The target is the YvlB N-terminal domain-containing protein: MDREEVLKILKLVADGKVSPEQGRDLLEEFFESYEEEKSGRKFSIEVVDNHSGKVEAHIRLPVRLAKFVGNFVKEKDANFKIGDRVVDYNLKEVLEEVIKSGESVEIETGDKRVTIKIED

The starting antibody Fv, with heavy (HC) and light (LC) chains each numbered sequentially, is: VH: QVQLQQSGPRLVRPSQTLSLTCAISGDSVSNSNSIWSWIRQSPSRGLEWLGRTIYFSEWSNDYAVSVKSRITVNPDTSRNQFTLQLNSVTPEDTALYYCARININTDEGGFQYWGQGTLVTVSS VL: QSALTQPASVSGSPGQSITISCTGTSSDIGDNDDVTWYQQHPDKAPKVLLYYVRYRPSGVSSRFSGSKSGNTASLTISGLQAEDQADYHCSSIRDGFRSVFGGGTKLTVL

Backbone model:
């Protein structure tokens, strides 16, 4: 439980800026939002070996960690497909686009196929 | 339940290579949701992250700048373990060495699993 | 030359509240919610006390709370007890899942 946010709401009530009923409603919304943040959405990142057709990796990456993945995409970024569109994005930009559009992304690099989508 | 068991020498002479092993049970070293790290601790420097290995379709290693020229972290899938090699050690490398794991596919963060620690002394 | 700055020591009497700070850059702390606090007793490995700035693992007392303002994360211990005497470390994750630690804080219970 985030004590600072609860204290801010309580101070609003104490200072007369919101009614006790409004303060109660704010606290209820805060607790619901707090539970949702803790449950976090995840990316599903699946890597398939094109030669064998076998799944080599299946990573479930929390959306909050997406900003830390830049160093895994080495030099020559493969062209990403979003739907039928080929884009020139880095991995962070691809993950942001998956969040916005809800569409899956495919990456083909000679030996491998990588599929990225949101997993609920 | 994940467990990390460390092994390796406790005394190493200056200029030699420090080599430590972290054996894994309850998880695979090639689990793409696990980050495998080495961390050391000394009274003067506190906790110091040294490097990590992770498997995402291929192995990816990264190291702290302070040791980057001398360190290697090697996964070993056949033995389900990962190792630390630190070359050209000096007495400044005397420390308590830990292996540790982050699981990125979890609601909890941070290094939740640690090995038992290995105190390594570098001296003649 | 730790990436994250903590006070070297803090002290308090039983029953008091104390706060330990951890200051870094915007990339390490301010815009980074992956901040972890560890408690370490003598001769033991560090133990996660708080993760993602403020969440407690199962079994950690509600006397431990965390917050962040600007580029400073804070660990607050209320109702200080003798067993709280330990070293406390903050940590965050950098791009590429590289971790950084603070210099550590020795808490003395008077």
């Amino acid at each position: 439980m985030d004590r600072e946010e609860v204290l801010k709401i309580l101070k609003l009530v104490a200072d007369g800026k919101v009614s006790p009923e409004q303060g109660r409603d704010l606290l209820e919304e805060f607790f619901e939002s707090y539970e949702e943040e803790k449950s976090g959405r995840k990316f599903s990142i699946e890597v398939v070996d094109n030669h064998s057709g076998k799944v080599e990796a299946h990573i479930r990456l929390p959306v909050r960690l997406a900003k830390f993945v830049g160093n895994f995409v080495k030099e020559k970024d493969a062209n990403f497909k979003i739907g039928d569109r080929v884009v020139d994005y880095n991995l962070k930009e691809v993950l942001e686009e998956v969040i916005k559009s809800g569409e899956s992304v495919e990456i083909e690099t000679g030996d491998k196929r990588v599929t990225i989508k949101i997993e609920d | 339940q994940v467990q990390l068991q460390q092994s390796g020498p406790r005394l190493v002479r200056p200029s030699q290579t420090l080599s430590l092993t972290c054996a894994i049970s309850g998880d695979s070293v090639s689990n793409s949701n696990s980050i495998w790290s080495w961390i050391r601790q000394s009274p003067s420097r506190g906790l110091e992250w040294l490097g990590r290995t992770i498997y995402f379709s291929e192995w990816s290693n990264d190291y702290a700048v302070s040791v980057k020229s001398r360190i290697t972290v090697n996964p070993d899938t056949s033995r389900n373990q990962f190792t630390l090699q630190l070359n050209s050690v000096t007495p400044e490398d005397t420390a308590l060495y830990y292996c540790a794991r982050i699981n990125i596919n979890t609601d909890e963060g941070g290094f939740q699993y640690w090995g038992q620690g290995t105190l390594v002394t570098v001296s003649s | 030359q730790s990436a994250l700055t903590q006070p070297a020591s803090v002290s308090g009497s039983p029953g008091q509240s104390i706060t330990i700070s951890c200051t870094g850059t915007s990339s390490d702390i301010g815009d980074n919610d992956d901040v972890t606090w560890y408690q370490q007793h003598p001769d033991k490995a560090p133990k996660v006390l708080l993760y993602y700035v403020r969440y407690r693992p199962s079994g950690v007392s509600s006397r431990f709370s965390g917050s962040k303002s600007g580029n400073t994360a804070s660990l607050t211990i209320s109702g200080l007890q003798a067993e709280d005497q330990a070293d406390y470390h903050c940590s965050s994750i950098r791009d590429g899942f590289r971790s950084v630690f603070g210099g550590g804080t020795k808490l003395t219970v008077l």

All effects on binding described here, like the structures behind them, are computed by a model rather than measured in a laboratory.

Design 1. LC Arg54, in CDR-L2, forms a salt bridge with target Glu37. What does LC Arg54Lys do?

Prediction: The substitution is computed to be neutral, and the starting design remains the parent. Lysine keeps the charge but finds no lasting partner, which suggests that this salt bridge contributes little.

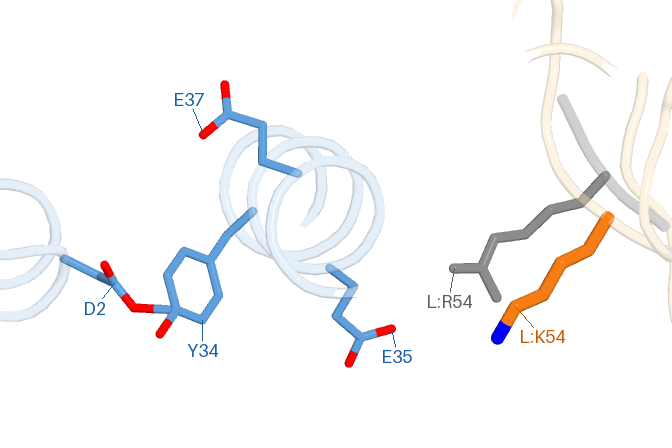
LC Arg54Lys near target Glu35 and Glu37, with the old side chain gray, the new one orange and target residues blue. The close-ups each come from a single predicted structure, whose polar contacts are dashed; a bond that most other predictions lack is treated as absent in the text.

Design 2. HC Phe56, in CDR-H2, rests against target Ile45 and Ile59. LC Asp95, in CDR-L3, pairs with target Lys92 and hydrogen-bonds to the Gly70 backbone. How do HC Phe56Asp and LC Asp95Tyr fare together?

Prediction: The predicted effect is strongly negative, and the parent stays. The model cannot place this antibody reliably. Putting a carboxylate against two isoleucines is a plausible cause, although removing the LC charge may also matter.

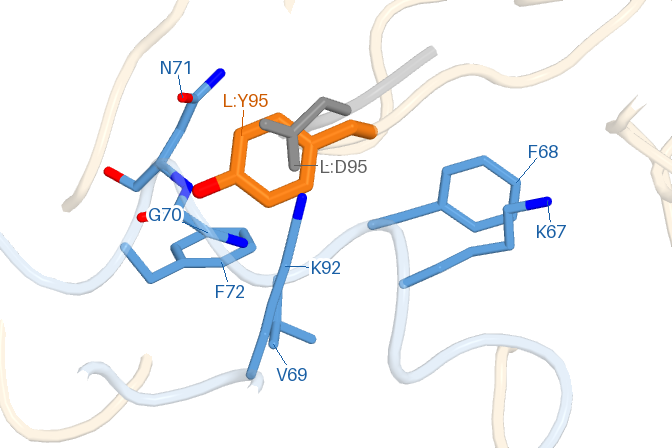
LC Asp95Tyr, laid onto the parent's pose, near target Gly70 and Lys92.

Design 3. HC Tyr55 grazes target Glu56, HC Phe56 meets target Ile45 and Ile59, and HC Asn105, in CDR-H3, lies against target Arg60. What follows from HC Tyr55Trp, Phe56Tyr and Asn105Arg?

Prediction: The set is computed to be unfavorable and is dropped. With the pose uncertain, the new contacts are unknown. Extra bulk, a hydroxyl on a nonpolar patch or repulsion from target Arg60 could each be responsible.

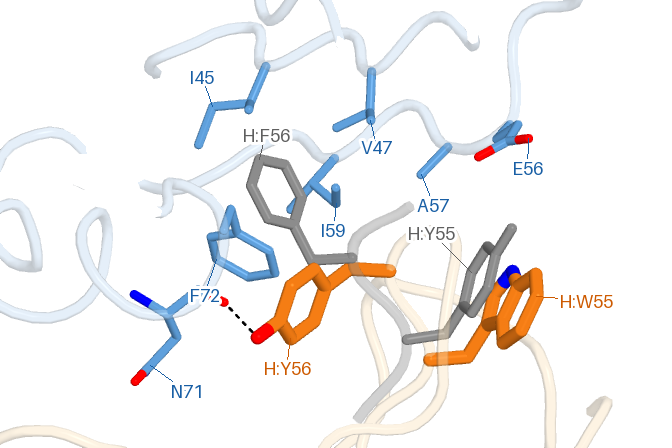
HC Phe56Tyr and Tyr55Trp near target Ile45, Glu56 and Ile59.

Design 4. In CDR-H1, HC Ser32 touches target Ile59, and HC Asn33 hydrogen-bonds to the backbone of target Arg60. What happens with HC Ser32Leu and Asn33Ile?

Prediction: The predicted effect is negative, so neither is kept. No dependable pose emerges. Small polar residues may suit this target strand because its backbone offers hydrogen bonds, which hydrocarbon side chains cannot make.

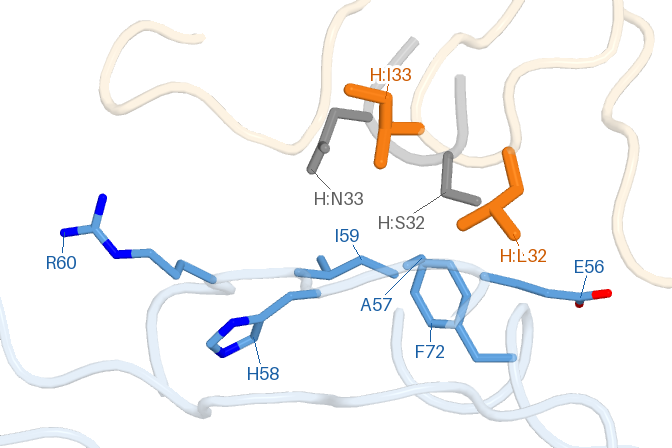
HC Ser32Leu and Asn33Ile beside target His58, Ile59 and Arg60.

Design 5. LC Arg54 pairs with target Glu37, while LC Asp95 engages target Lys92 and the Gly70 backbone. What is the effect of LC Arg54Ser with Asp95Glu?

Prediction: The computed result is essentially unchanged, and the parent stands. LC Ser54 has no stable contact, and LC Glu95 lies against target Phe68 instead. Both original salt bridges therefore appear dispensable.

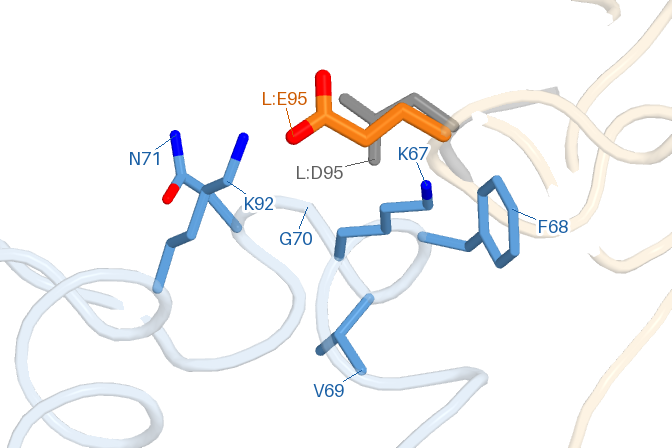
LC Asp95Glu near target Phe68, Gly70 and Lys92.

Design 6. HC Thr106 brushes target Lys42, and LC Asp34, in CDR-L1, only just reaches target Leu65 and Phe68. How do HC Thr106Asn and LC Asp34Phe compare with the parent?

Prediction: The pair is computed to be favorable and gives the new parent. LC Phe34 packs against target Leu65 and Phe68. HC Asn106 has no persistent contact, but HC Asn105 gains a backbone hydrogen bond to target Lys42. A ring probably suits the nonpolar helix face better than a charge, though neither substitution is tested alone.

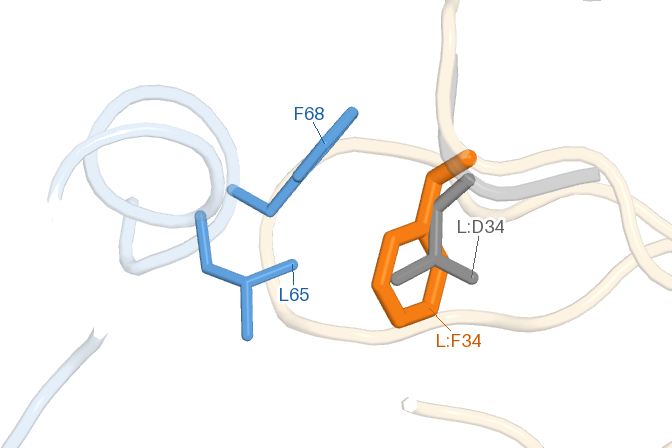
LC Asp34Phe beside target Leu65 and Phe68.

Design 7. HC Ser32 contacts target Ile59, the LC Asp31 backbone hydrogen-bonds to target Lys67, and LC Arg94 skims target Phe68. What comes of HC Ser32Phe with LC Asp31Trp and Arg94Met?

Prediction: This combination is computed to be highly unfavorable and is discarded. The model settles on no trustworthy arrangement. Two large rings replacing small residues might crowd the interface, but no contacts are available to confirm that.

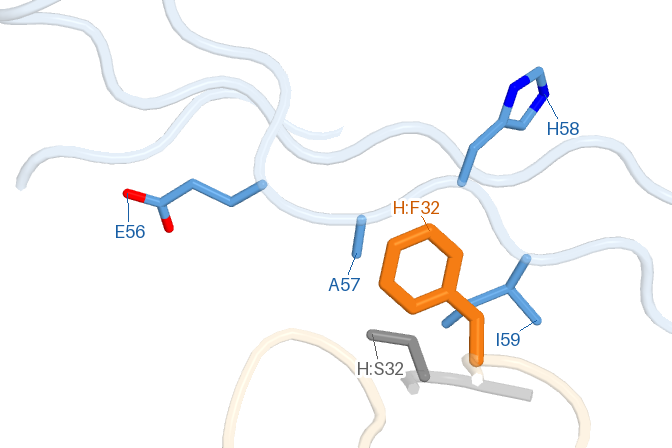
HC Ser32Phe near target Glu56 through Ile59.

Design 8. HC Ile54, in CDR-H2, makes only marginal contact with target Phe72. What does HC Ile54Phe change?

Prediction: The predicted effect is positive, and the substitution is carried forward. The new ring packs against target Phe72, and the antibody shifts. HC Phe56 gains target Val47, Ala57 and His58, while HC Ser32 and Asn33 lose contacts with the target strand. The added aromatic packing seems to outweigh those losses.

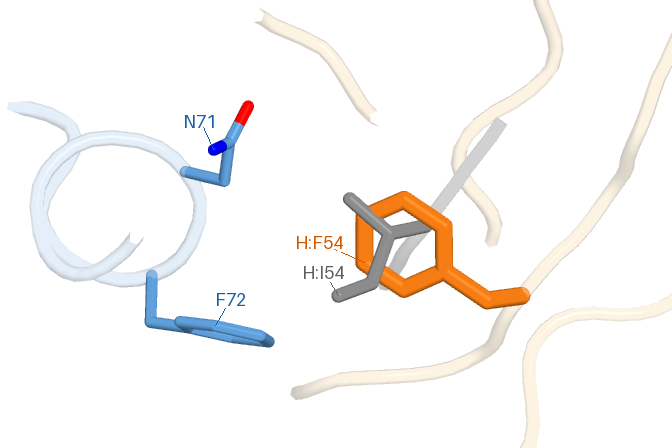
HC Ile54Phe beside target Asn71 and Phe72.

Design 9. HC Ser57 now hydrogen-bonds to target Glu56. How does HC Ser57Gly fare?

Prediction: It is computed to be unfavorable, so serine stays. Glycine merely brushes target Ala57 and Lys112. The pose moves, restoring some CDR-H1 contacts but separating HC Phe56 from target His58 and HC Ile104 from target Phe72. Losing the hydroxyl and loosening the loop may both contribute.

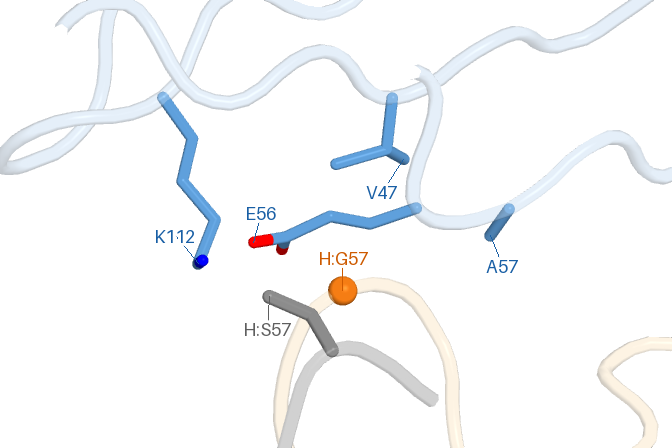
HC Ser57Gly near target Glu56, Ala57 and Lys112.

Design 10. LC Arg94, in CDR-L3, has only a glancing contact with target Phe68. What results from LC Arg94Leu?

Prediction: The predicted effect is positive, and leucine joins the parent. It touches target Phe68 just as lightly, so the contacts do not explain the gain.

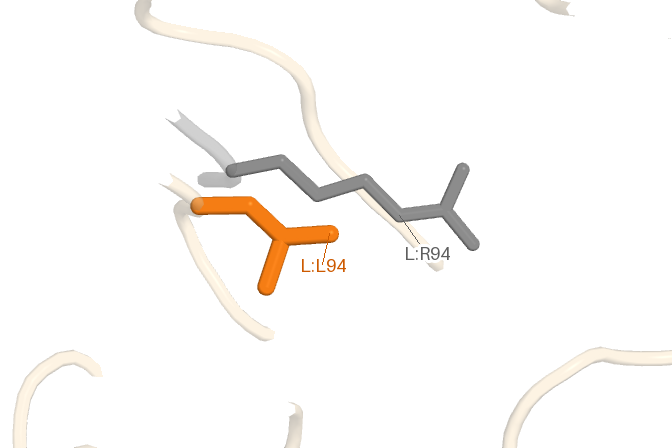
LC Arg94Leu, with no target residue close enough to draw.

Design 11. HC Asp107, in CDR-H3, lies against target Pro62 and forms a salt bridge with target Arg64. What does HC Asp107Ser do?

Prediction: The substitution is computed to be unfavorable, and aspartate is retained. Serine holds no steady contact, and HC Ile104 loses target Ile59. Unlike the two salt bridges removed earlier, this one appears to matter, perhaps by anchoring the loop.

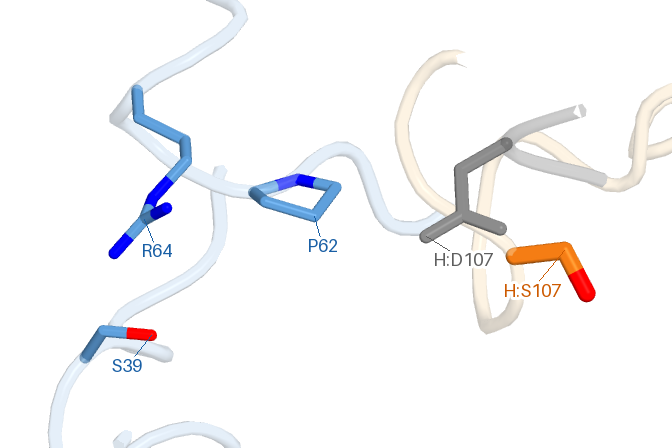
HC Asp107Ser near target Ser39, Pro62 and Arg64.

Design 12. LC Asn32 hydrogen-bonds to target Lys67, LC Phe34 covers target Leu65, Lys67 and Phe68, and the LC Gly96 backbone hydrogen-bonds to target Asn71. What follows from LC Asn32Phe, Phe34Val and Gly96Ser?

Prediction: A large negative effect is predicted, leaving the parent in place. LC Phe32 leans on target Lys67 without the hydrogen bond, while LC Val34 and Ser96 hardly reach the helix. The pose shifts, costing the HC Phe54 contact with target Phe72 and the HC Asp107 salt bridge. Valine may be too short, though its share cannot be separated.

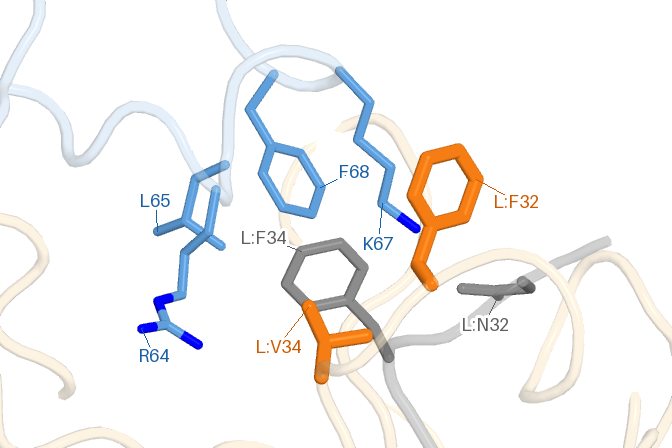
LC Phe34Val and Asn32Phe beside target Leu65, Lys67 and Phe68.

Design 13. LC Leu94 sits at the limit of contact with target Phe68. How does LC Leu94Tyr compare?

Prediction: Tyrosine is computed to be unfavorable, and leucine remains. The ring also only grazes target Phe68. Elsewhere, LC Asp95 gains a hydrogen bond to target Asn71 and HC Ile104 loses target Ile59. This position may act indirectly through loop shape, but the contacts give no clear reason.

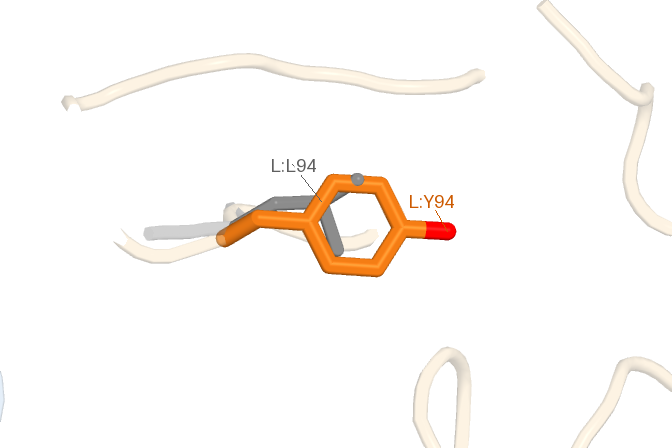
LC Leu94Tyr, with the parent laid onto the new pose and no target residue near enough to draw.

Design 14. HC Glu108 has no stable target contact, LC Tyr55 brushes target Arg64, and LC Ile93 rests on target Phe68. What happens with HC Glu108Ile plus LC Tyr55Asp and Ile93Leu?

Prediction: The predicted effect is positive, and all three pass into the parent. LC Asp55 forms a salt bridge with target Arg64, LC Leu93 keeps target Phe68, and HC Ile108 remains unengaged. Hydrogen bonds also appear from HC Asn33 to the target Arg60 backbone and from HC Asp107 to target Ser39. The new charge pair is a plausible contributor, but is not isolated.

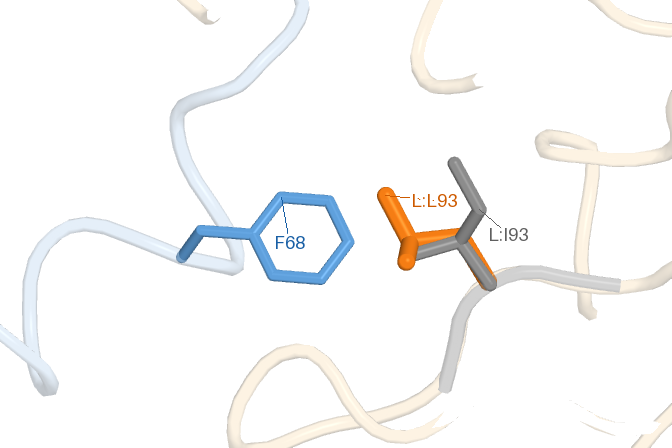
LC Ile93Leu beside target Phe68, with the parent laid onto the new pose.

Design 15. HC Asn105 contacts target Glu36 and, through its backbone, Lys42. LC Phe34 spans target Arg64, Leu65, Lys67 and Phe68, the last shared with LC Leu93. What is the effect of HC Asn105Lys with LC Phe34Trp and Leu93Ile?

Prediction: The trio is computed to be strongly unfavorable and is set aside. LC Trp34 meets target Leu61, Leu65 and Phe68 in a shifted pose, while HC Lys105 and LC Ile93 make only faint contacts. HC Phe54 loses target Phe72. Tryptophan may be too large here, although either other substitution could also displace the antibody.

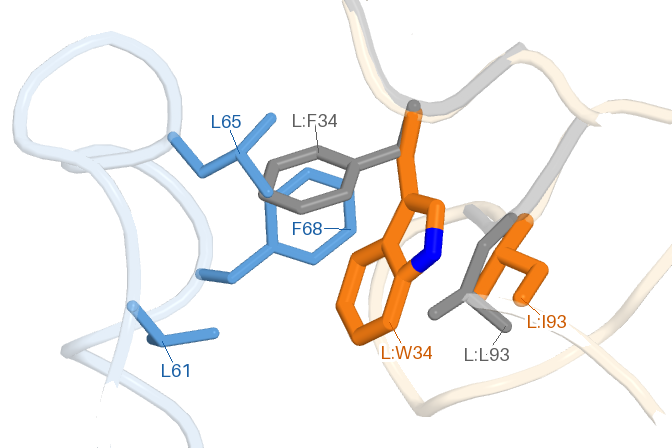
LC Phe34Trp and Leu93Ile near target Leu61, Leu65 and Phe68, with the parent laid onto the new pose.

Design 16. HC Ser32 touches target Ile59, LC Phe34 covers target Arg64, Leu65, Lys67 and Phe68, and LC Phe97 meets target Phe68, Asn71 and Phe72. How do HC Ser32Gly, LC Phe34Ser and LC Phe97His fare?

Prediction: Their predicted effect is sharply negative, and none is adopted. LC Ser34 keeps only target Lys67, while HC Gly32 and LC His97 scarcely touch the target. Several hydrogen bonds disappear. New HC contacts with target Phe68 and Asn71 apparently cannot make up for the lost packing.

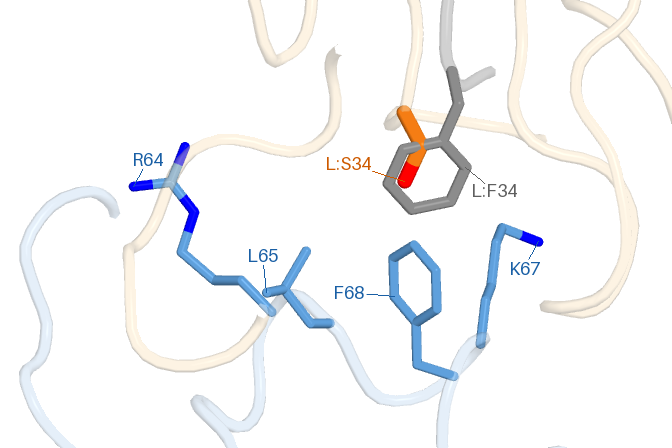
LC Phe34Ser near target Arg64, Leu65, Lys67 and Phe68.

Design 17. HC Phe54 lies against target Phe72, and LC Asp55 pairs with target Arg64. What comes of HC Phe54Leu with LC Asp55Arg?

Prediction: The pair is computed to be very unfavorable, so the parent is kept. HC Leu54 still reaches target Phe72. LC Arg55 forms a salt bridge with target Glu36 but sits close to target Arg64. The pose shifts, and HC Phe56 loses target His58. Like-charge repulsion and the missing ring are both plausible causes.

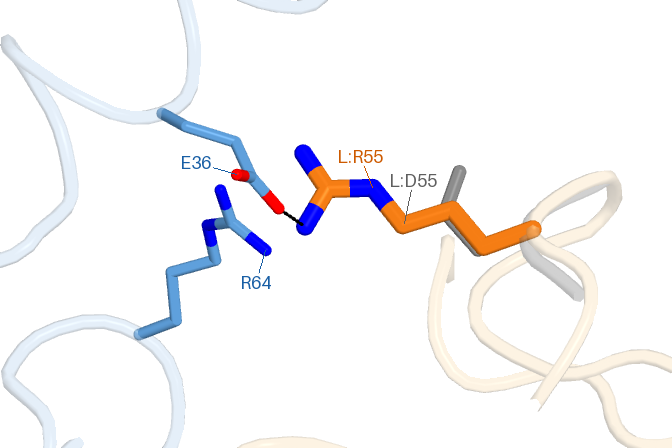
LC Asp55Arg near target Glu36 and Arg64, with the parent laid onto the new pose.

The best overall is design 14, computed to be far more favorable than the start, with a confidently modelled interface. It carries HC Ile54Phe, Thr106Asn and Glu108Ile, and LC Asp34Phe, Tyr55Asp, Ile93Leu and Arg94Leu.

Its sequence is: VH: QVQLQQSGPRLVRPSQTLSLTCAISGDSVSNSNSIWSWIRQSPSRGLEWLGRTFYFSEWSNDYAVSVKSRITVNPDTSRNQFTLQLNSVTPEDTALYYCARININNDIGGFQYWGQGTLVTVSS VL: QSALTQPASVSGSPGQSITISCTGTSSDIGDNDFVTWYQQHPDKAPKVLLYYVRDRPSGVSSRFSGSKSGNTASLTISGLQAEDQADYHCSSLLDGFRSVFGGGTKLTVL

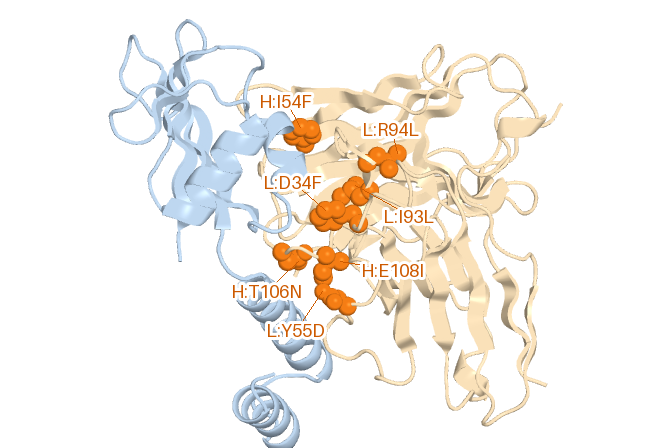
The final complex, with the target pale blue, the binder pale orange and side chains that differ from the start as orange spheres.

The predictions favor a binder that covers the target's nonpolar surface around Ile59, Leu65, Phe68 and Phe72. Phenylalanines at HC 54 and 56 and LC 34 and 97 do this, supported by HC Ile104 and LC Leu93. Of these, only HC Phe54 is tested by a single substitution.

Around that core, they favor aspartates at HC 107 and LC 55 facing target Arg64, and small polar residues at HC 32, 33 and 57 along the target strand. Leucine is preferred at LC 94 for unclear reasons, while the starting salt bridges at LC 54 and 95 appear optional.

The predictions disfavor removing the HC Ser57 hydroxyl or the HC Asp107 charge. Less certainly, because the substitutions come in groups, they also argue against charge at HC 56, bulky residues at HC 32, smaller or larger replacements for LC Phe34, and positive charge at HC 105 or LC 55.